# Nanobody design against a biotin/lipoyl-containing protein

The target, a biotin/lipoyl-containing protein from Pseudoramibacter alactolyticus: MRMGAFRDIPSVILQRHRRCGIAKQFGKEQSMKQINMPKYGATMEEGEVTKWLVKVGDKVEKGDPIAEIESEKLSNTLEALESGTVKELLVEEGGEAKVGDPIMILE

The starting nanobody binder, with both chains numbered sequentially: QVQLQESGGGLVQAGGSLRLSCAASGSTSRIGSMGWYRQAPGKQRELVAVIEGDKTYYADSVKGRFTISRDNAKNTVYLQMDSLRPEDTAVYYCNADLDPYLGFSYWGQGTQVTVSS

The predicted pose of the binder on its target:
Amino acid sequence: MRMGAFRDIPSVILQRHRRCGIAKQFGKEQSMKQINMPKYGATMEEGEVTKWLVKVGDKVEKGDPIAEIESEKLSNTLEALESGTVKELLVEEGGEAKVGDPIMILE
Amino acid sequence: QVQLQESGGGLVQAGGSLRLSCAASGSTSRIGSMGWYRQAPGKQRELVAVIEGDKTYYADSVKGRFTISRDNAKNTVYLQMDSLRPEDTAVYYCNADLDPYLGFSYWGQGTQVTVSS
Repeated sequence: MRMGAFRDIPSVILQRHRRCGIAKQFGKEQSMKQINMPKYGATMEEGEVTKWLVKVGDKVEKGDPIAEIESEKLSNTLEALESGTVKELLVEEGGEAKVGDPIMILE
Repeated sequence: QVQLQESGGGLVQAGGSLRLSCAASGSTSRIGSMGWYRQAPGKQRELVAVIEGDKTYYADSVKGRFTISRDNAKNTVYLQMDSLRPEDTAVYYCNADLDPYLGFSYWGQGTQVTVSS
């Protein structure tokens, strides 16, 4: 027996899109890169940005540490997946975000 | 890295149709989902449709009128927009999320859709 249509049950990614704040200052003429709260463990639902290692205006390179993230069972250093200039930090130090929520904008 | 390029926007009369395209290029193998958002003047960007594998999701305001689809050979996602209304007027942005363990998303530059009454 099939339970419900999948279109009526949002995926984890779809729910993150519904709740995601989007940088209020997206450039109309430029593509943006968005860093979201990563999922470090299978049961992780949210994380805390305990420390930003970069600030608005900083240039980062792939592999550069950009934040310290802490969840209930894990702490990790988040690294940039691509180079860019930090345009916006969307979560304050000590603030929490659910997995998939935007936390930084790179340009 | 991934680049997203939208196309297909324009001016159309109410009741008309448009098909938006979003071509992904670059390192596309880790893309987990793609979708469309829109932003009308003075409003927050809102989700329109998402495709992840064989699963699709639509905002209630467009359900039954818009269809998202994907051509994996071209790494291109489409938004077929039928029965357009003036309230569909917005800049439409393509989005691509990498898998959730990576926490990274890409956005296109946007394409304007204007629906005249």

All structures here are computed, and every effect on binding comes from a calculated interface score rather than an experiment.

## Mutant 1

What do D to N at position 97 and L to P at position 102 do in the binder's CDR3? Together they are predicted to be very harmful. D97 has no stable target contact, while L102 lies against target L81. Proline may distort the loop, but the mutant cannot be placed reliably, so the cause is uncertain.

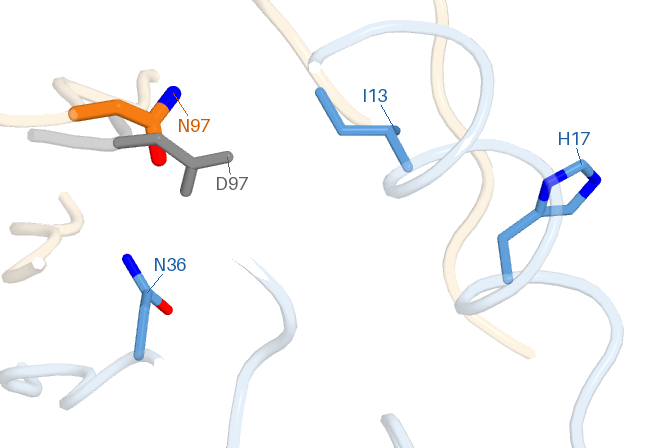
D to N at position 97 near target I13, H17 and N36, with the old side chain gray, the new orange and target residues blue. These views use one predicted model apiece and draw its polar contacts as dashes; some don't hold up in repeat predictions, and the text doesn't count them.

## Mutant 2

How do G to D at position 103 and F to Q at position 104 fare? Predicted binding is much weaker. Originally, binder G103 shares a backbone hydrogen bond with target N36, and F104 nestles among target K33, I35, L81 and E82. No dependable model emerges, and polar side chains may suit this partly hydrophobic patch poorly.

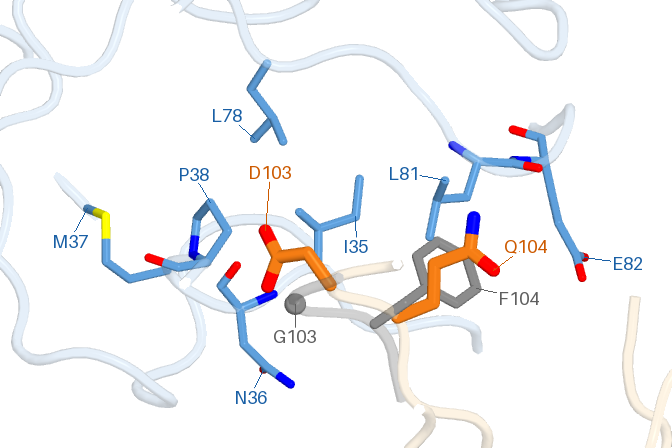
G to D at position 103 and F to Q at position 104, overlaid near target I35, N36, L81 and E82.

## Mutant 3

What follows from D to E at both positions 54 and 97? The pair is predicted to strengthen binding and becomes the best design so far. Neither aspartate has a lasting target contact, nor does E54 in CDR2. The longer E97 grazes target R16, H17, N36 and G100, and binder V50 now meets target H17. Extra reach may help, though neither replacement is tested alone.

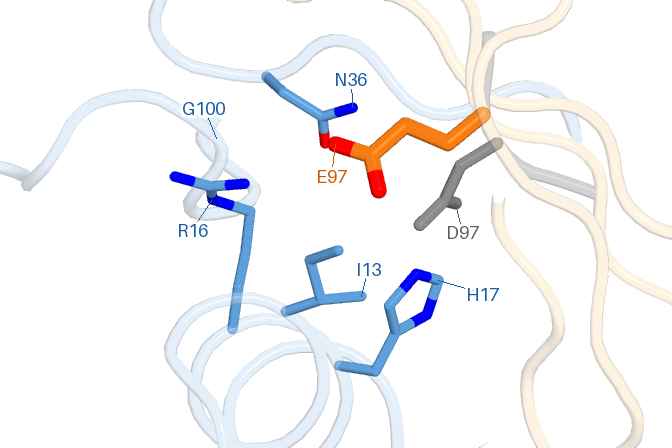
D to E at position 97, with target R16, H17, N36 and G100.

## Mutant 4

What about E back to D at position 97, with Y to D at position 106? The mutant is far inferior by the score and has no trustworthy placement. Binder Y106 normally rests against target K33 and E82, hydrogen bonding to the latter. Since the starting design accommodates D97, suspicion falls on setting an acid beside target E82.

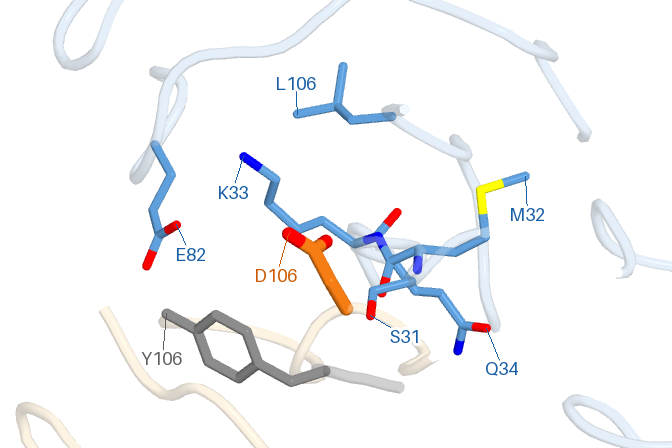
Y to D at position 106, overlaid near target K33 and E82.

## Mutant 5

How does the binder respond to Y to L at position 57 and Y to R at position 101? Predicted binding is stronger, so both replacements are carried forward. In CDR2, L57 meets target H17 and R18, whereas the tyrosine met L14. R101 only brushes target P38 and K39, where Y101 leaned on K39. The binder's framework gains contacts with target I22 and A23, including a backbone hydrogen bond from R45, suggesting a shifted fit that cannot be credited to either replacement alone.

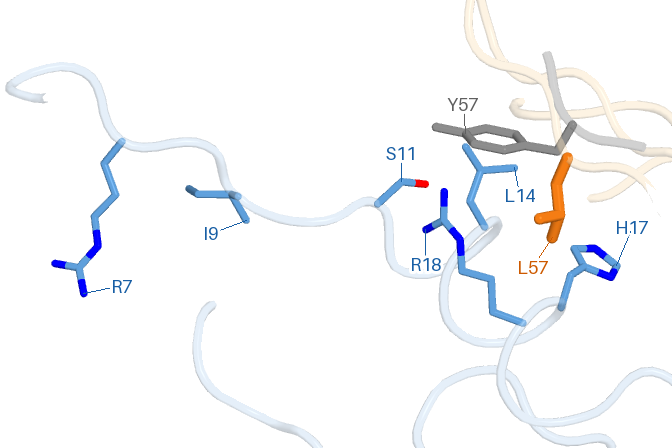
Y to L at position 57, with target L14, H17 and R18.

## Mutant 6

Does L to I at position 57 matter? It is predicted to be harmless, with no clear gain, and leucine stays. Isoleucine gives up target H17 and R18 for a glancing contact with I9, so those leucine contacts seem dispensable.

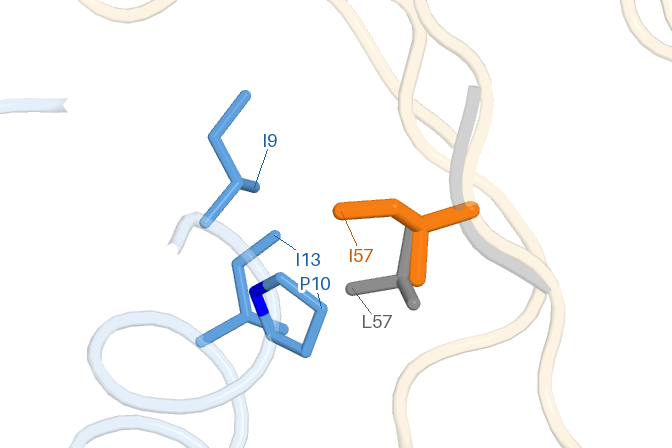
L to I at position 57, with target I9, P10 and I13.

## Mutant 7

What is the effect of S to D at position 105? It is predicted to weaken binding greatly. Like serine, the aspartate hydrogen bonds to target N36 and the Q34 backbone, and it adds a salt bridge to target R16. However, the binder loses contacts with target I13 and A23. Accommodating the charge may disturb the wider fit.

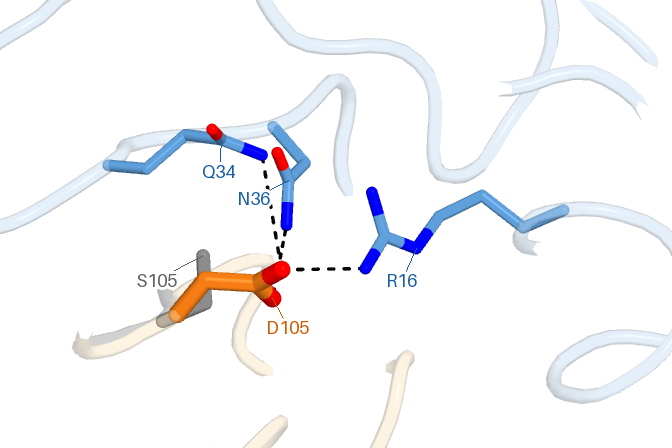
S to D at position 105, with target R16, Q34 and N36.

## Mutant 8

What happens with F to N at position 104? Predicted binding falls sharply, and the binder finds no convincing position. This single replacement shows that the site matters: a small amide probably cannot cover target I35 and L81 as the phenyl ring does.

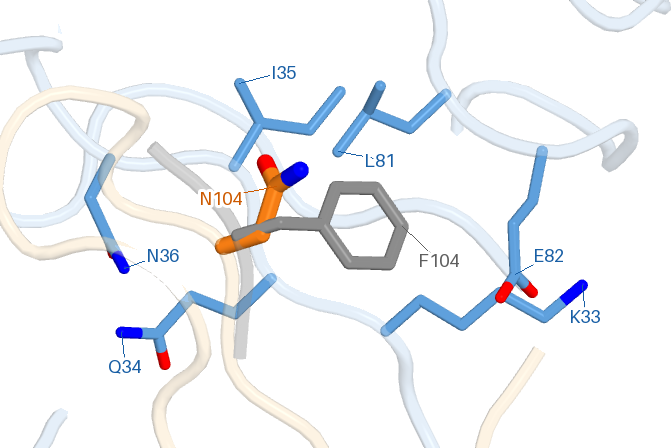
F to N at position 104, overlaid near target K33, I35, L81 and E82.

## Mutant 9

And Y to F at position 106? This is predicted to be very harmful. The ring still touches target K33 and E82, but the hydrogen bond to E82 disappears, as do framework contacts with target A23. The hydroxyl apparently helps hold the binder in place.

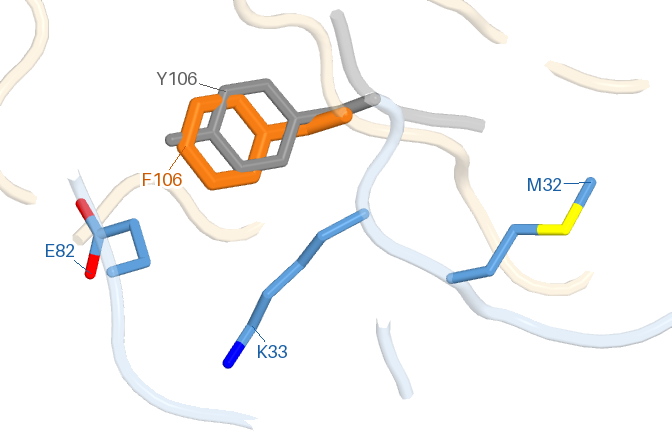
Y to F at position 106, with target M32, K33 and E82.

## Mutant 10

How do E to Q at position 97 and Y to R at position 106 compare? By the score they are far inferior, and the arrangement is unresolved. In the best design so far, E97 touches target I13, forms a salt bridge with R16 and hydrogen bonds to H17. Glutamine lacks that charge and arginine lacks the tyrosine's ring, so either could be responsible.

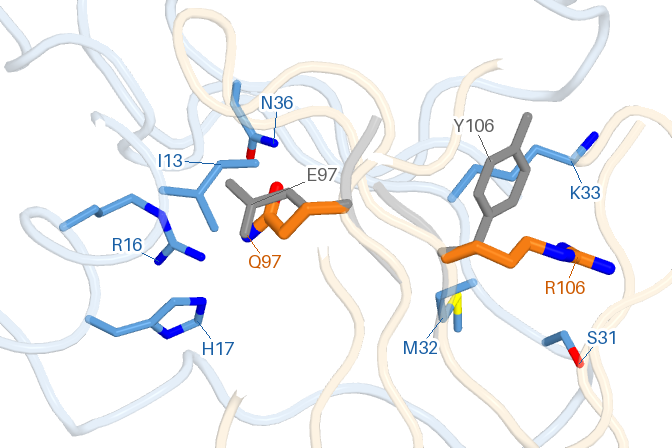
E to Q at position 97 and Y to R at position 106, overlaid near target R16, H17 and K33.

## Mutant 11

What does Y to D at position 106 do alone? Predicted binding is much weaker, with no reliable complex. The replacement is thus damaging even with binder E97 intact, plausibly because it removes the ring from target K33 and repels target E82.

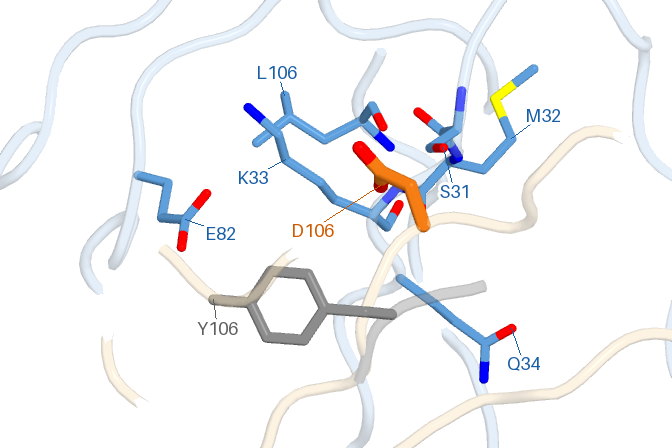
Y to D at position 106, overlaid near target M32, K33 and E82.

## Mutant 12

What comes of G to T at position 103 with F to H at position 104? They are predicted to weaken binding severely, leaving the new contacts unknown. Histidine is aromatic but may be too polar for target I35 and L81, while threonine could strain the backbone that pairs with target N36.

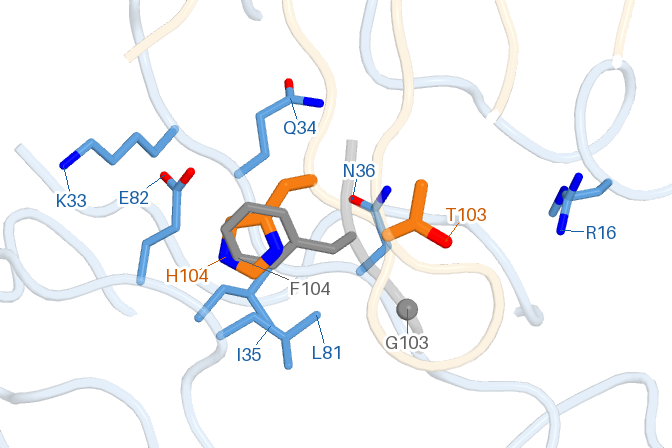
G to T at position 103 and F to H at position 104, with target I35, N36 and L81.

## Mutant 13

How does G to P at position 32, in CDR1, turn out? The mutant is far inferior by the score. Glycine just skims target I13, and proline makes no consistent contact. So small a loss does not explain the result, though proline might restrict the loop's shape.

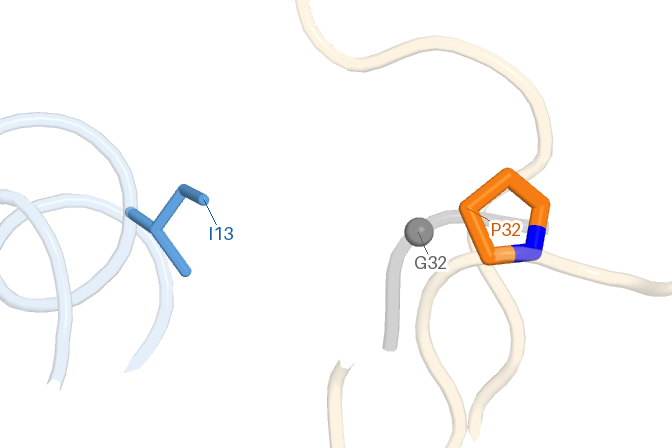
G to P at position 32, with target I13.

## Mutant 14

What do P to Y at position 100 and F to S at position 104 bring? Predicted binding is far weaker, and the placement is uncertain. Binder P100 ordinarily sits against target V12 and I13 and shares a backbone hydrogen bond with K39. Losing it may matter, and serine offers little cover for target I35 and L81.

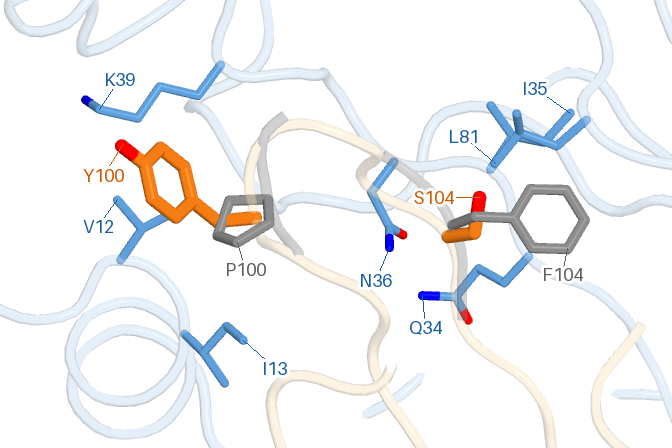
P to Y at position 100 and F to S at position 104, overlaid near target V12, I13, I35 and L81.

## Mutant 15

What if P to Y at position 100 accompanies F to L at position 104? The pair is predicted to be harmful, though less so than the previous one. Y100 contacts target V12, R16, K39 and V99, and the backbone bond to K39 passes to binder R101. L104 keeps target L81 and E82 but misses K33 and I35, suggesting that leucine only partly fills the site.

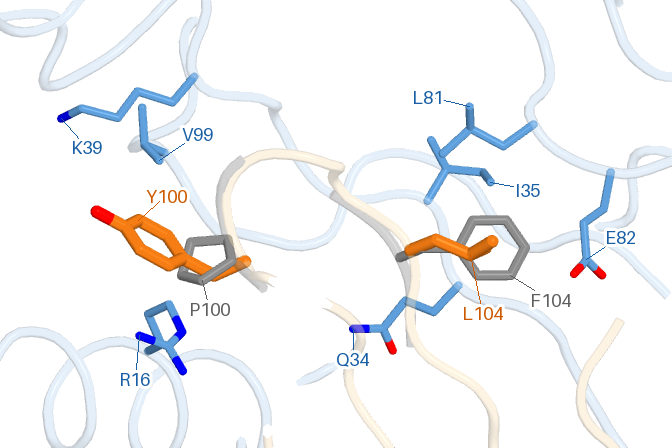
P to Y at position 100 and F to L at position 104, with target R16, K39, L81 and E82.

## Mutant 16

And P to Y at position 100 with F to I at position 104? Here predicted binding is much weaker. Y100 touches target V12 and I13 without the backbone bond to K39, and I104 reaches target I35, L81 and E82 but not K33. Only position 104 differs from the previous mutant, so shape appears to matter there as well as hydrophobicity.

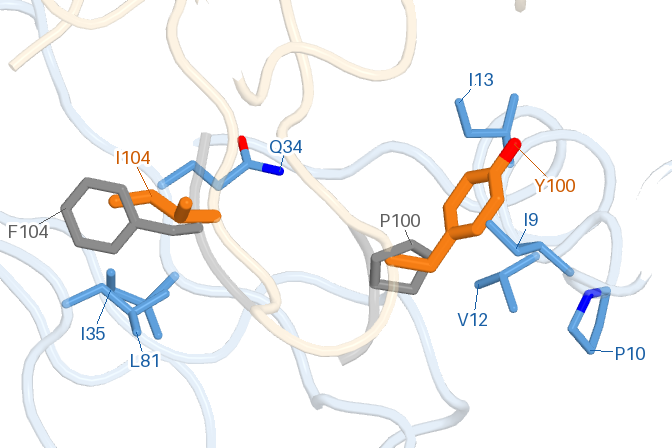
P to Y at position 100 and F to I at position 104, with target V12, I13, I35 and L81.

## Mutant 17

What does S to T at position 105 change? It is predicted to be helpful and gives a new best design so far. Threonine keeps the hydrogen bonds to target N36 and the Q34 backbone, trading a further bond to Q34 for close packing. Its extra methyl group may improve the fit without introducing charge.

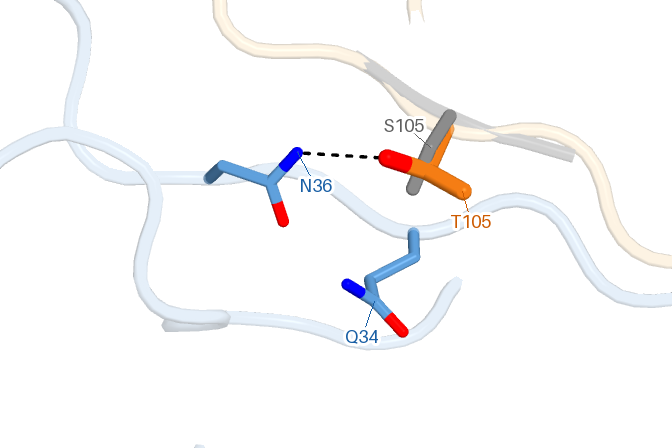
S to T at position 105, with target Q34 and N36.

## Mutant 18

How do S to D at position 33 and Y to H at position 106 perform? They are predicted to be very harmful, and no credible complex results. Binder S33, in CDR1, lies against hydrophobic target I13, an unlikely partner for an acid. Histidine may also be too short to reproduce the tyrosine's bond to target E82.

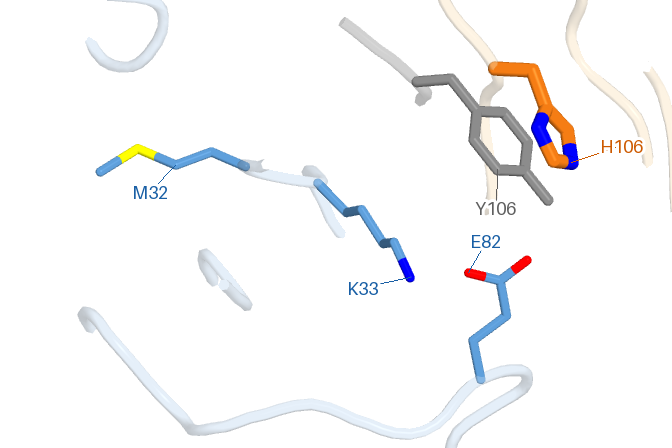
Y to H at position 106, with target M32, K33 and E82.

## What the target wants

The best design overall is mutant 17: QVQLQESGGGLVQAGGSLRLSCAASGSTSRIGSMGWYRQAPGKQRELVAVIEGEKTLYADSVKGRFTISRDNAKNTVYLQMDSLRPEDTAVYYCNAELDPRLGFTYWGQGTQVTVSS

It carries E54, L57, E97, R101 and T105. Its predicted binding is far stronger than the starting design's, with moderate confidence in the modelled interface.

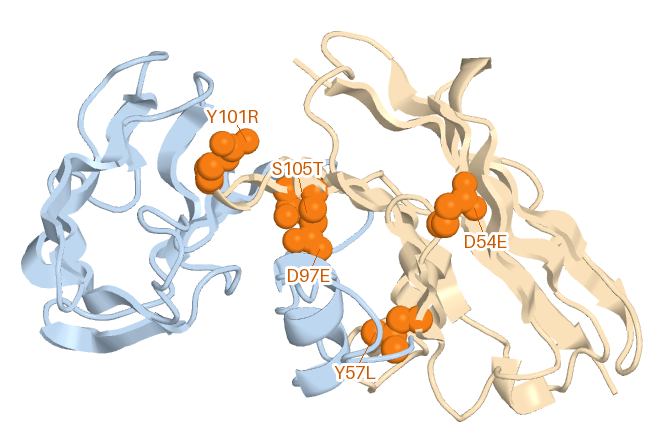
The final complex, with the target pale blue, the binder pale orange and changed side chains as orange spheres.

The predictions favor a binder whose residues 103 to 107 run along target M32 to N36, secured by backbone hydrogen bonds. Within that stretch, they favor phenylalanine at 104 against target I35 and L81, neutral threonine at 105 beside target Q34 and N36, and tyrosine at 106 with its hydroxyl bonded to target E82.

Binder E97 pairs with target R16 and H17, P100 covers target V12 and I13, and the framework holds target G21 to F26. The case for E97, P100 and G103 rests only on combined replacements. Binder position 57 accepts either leucine or isoleucine.

The predictions argue against polar or aliphatic substitutes for binder F104, aspartate at 105 or 106, loss of the Y106 hydroxyl, and proline at 32.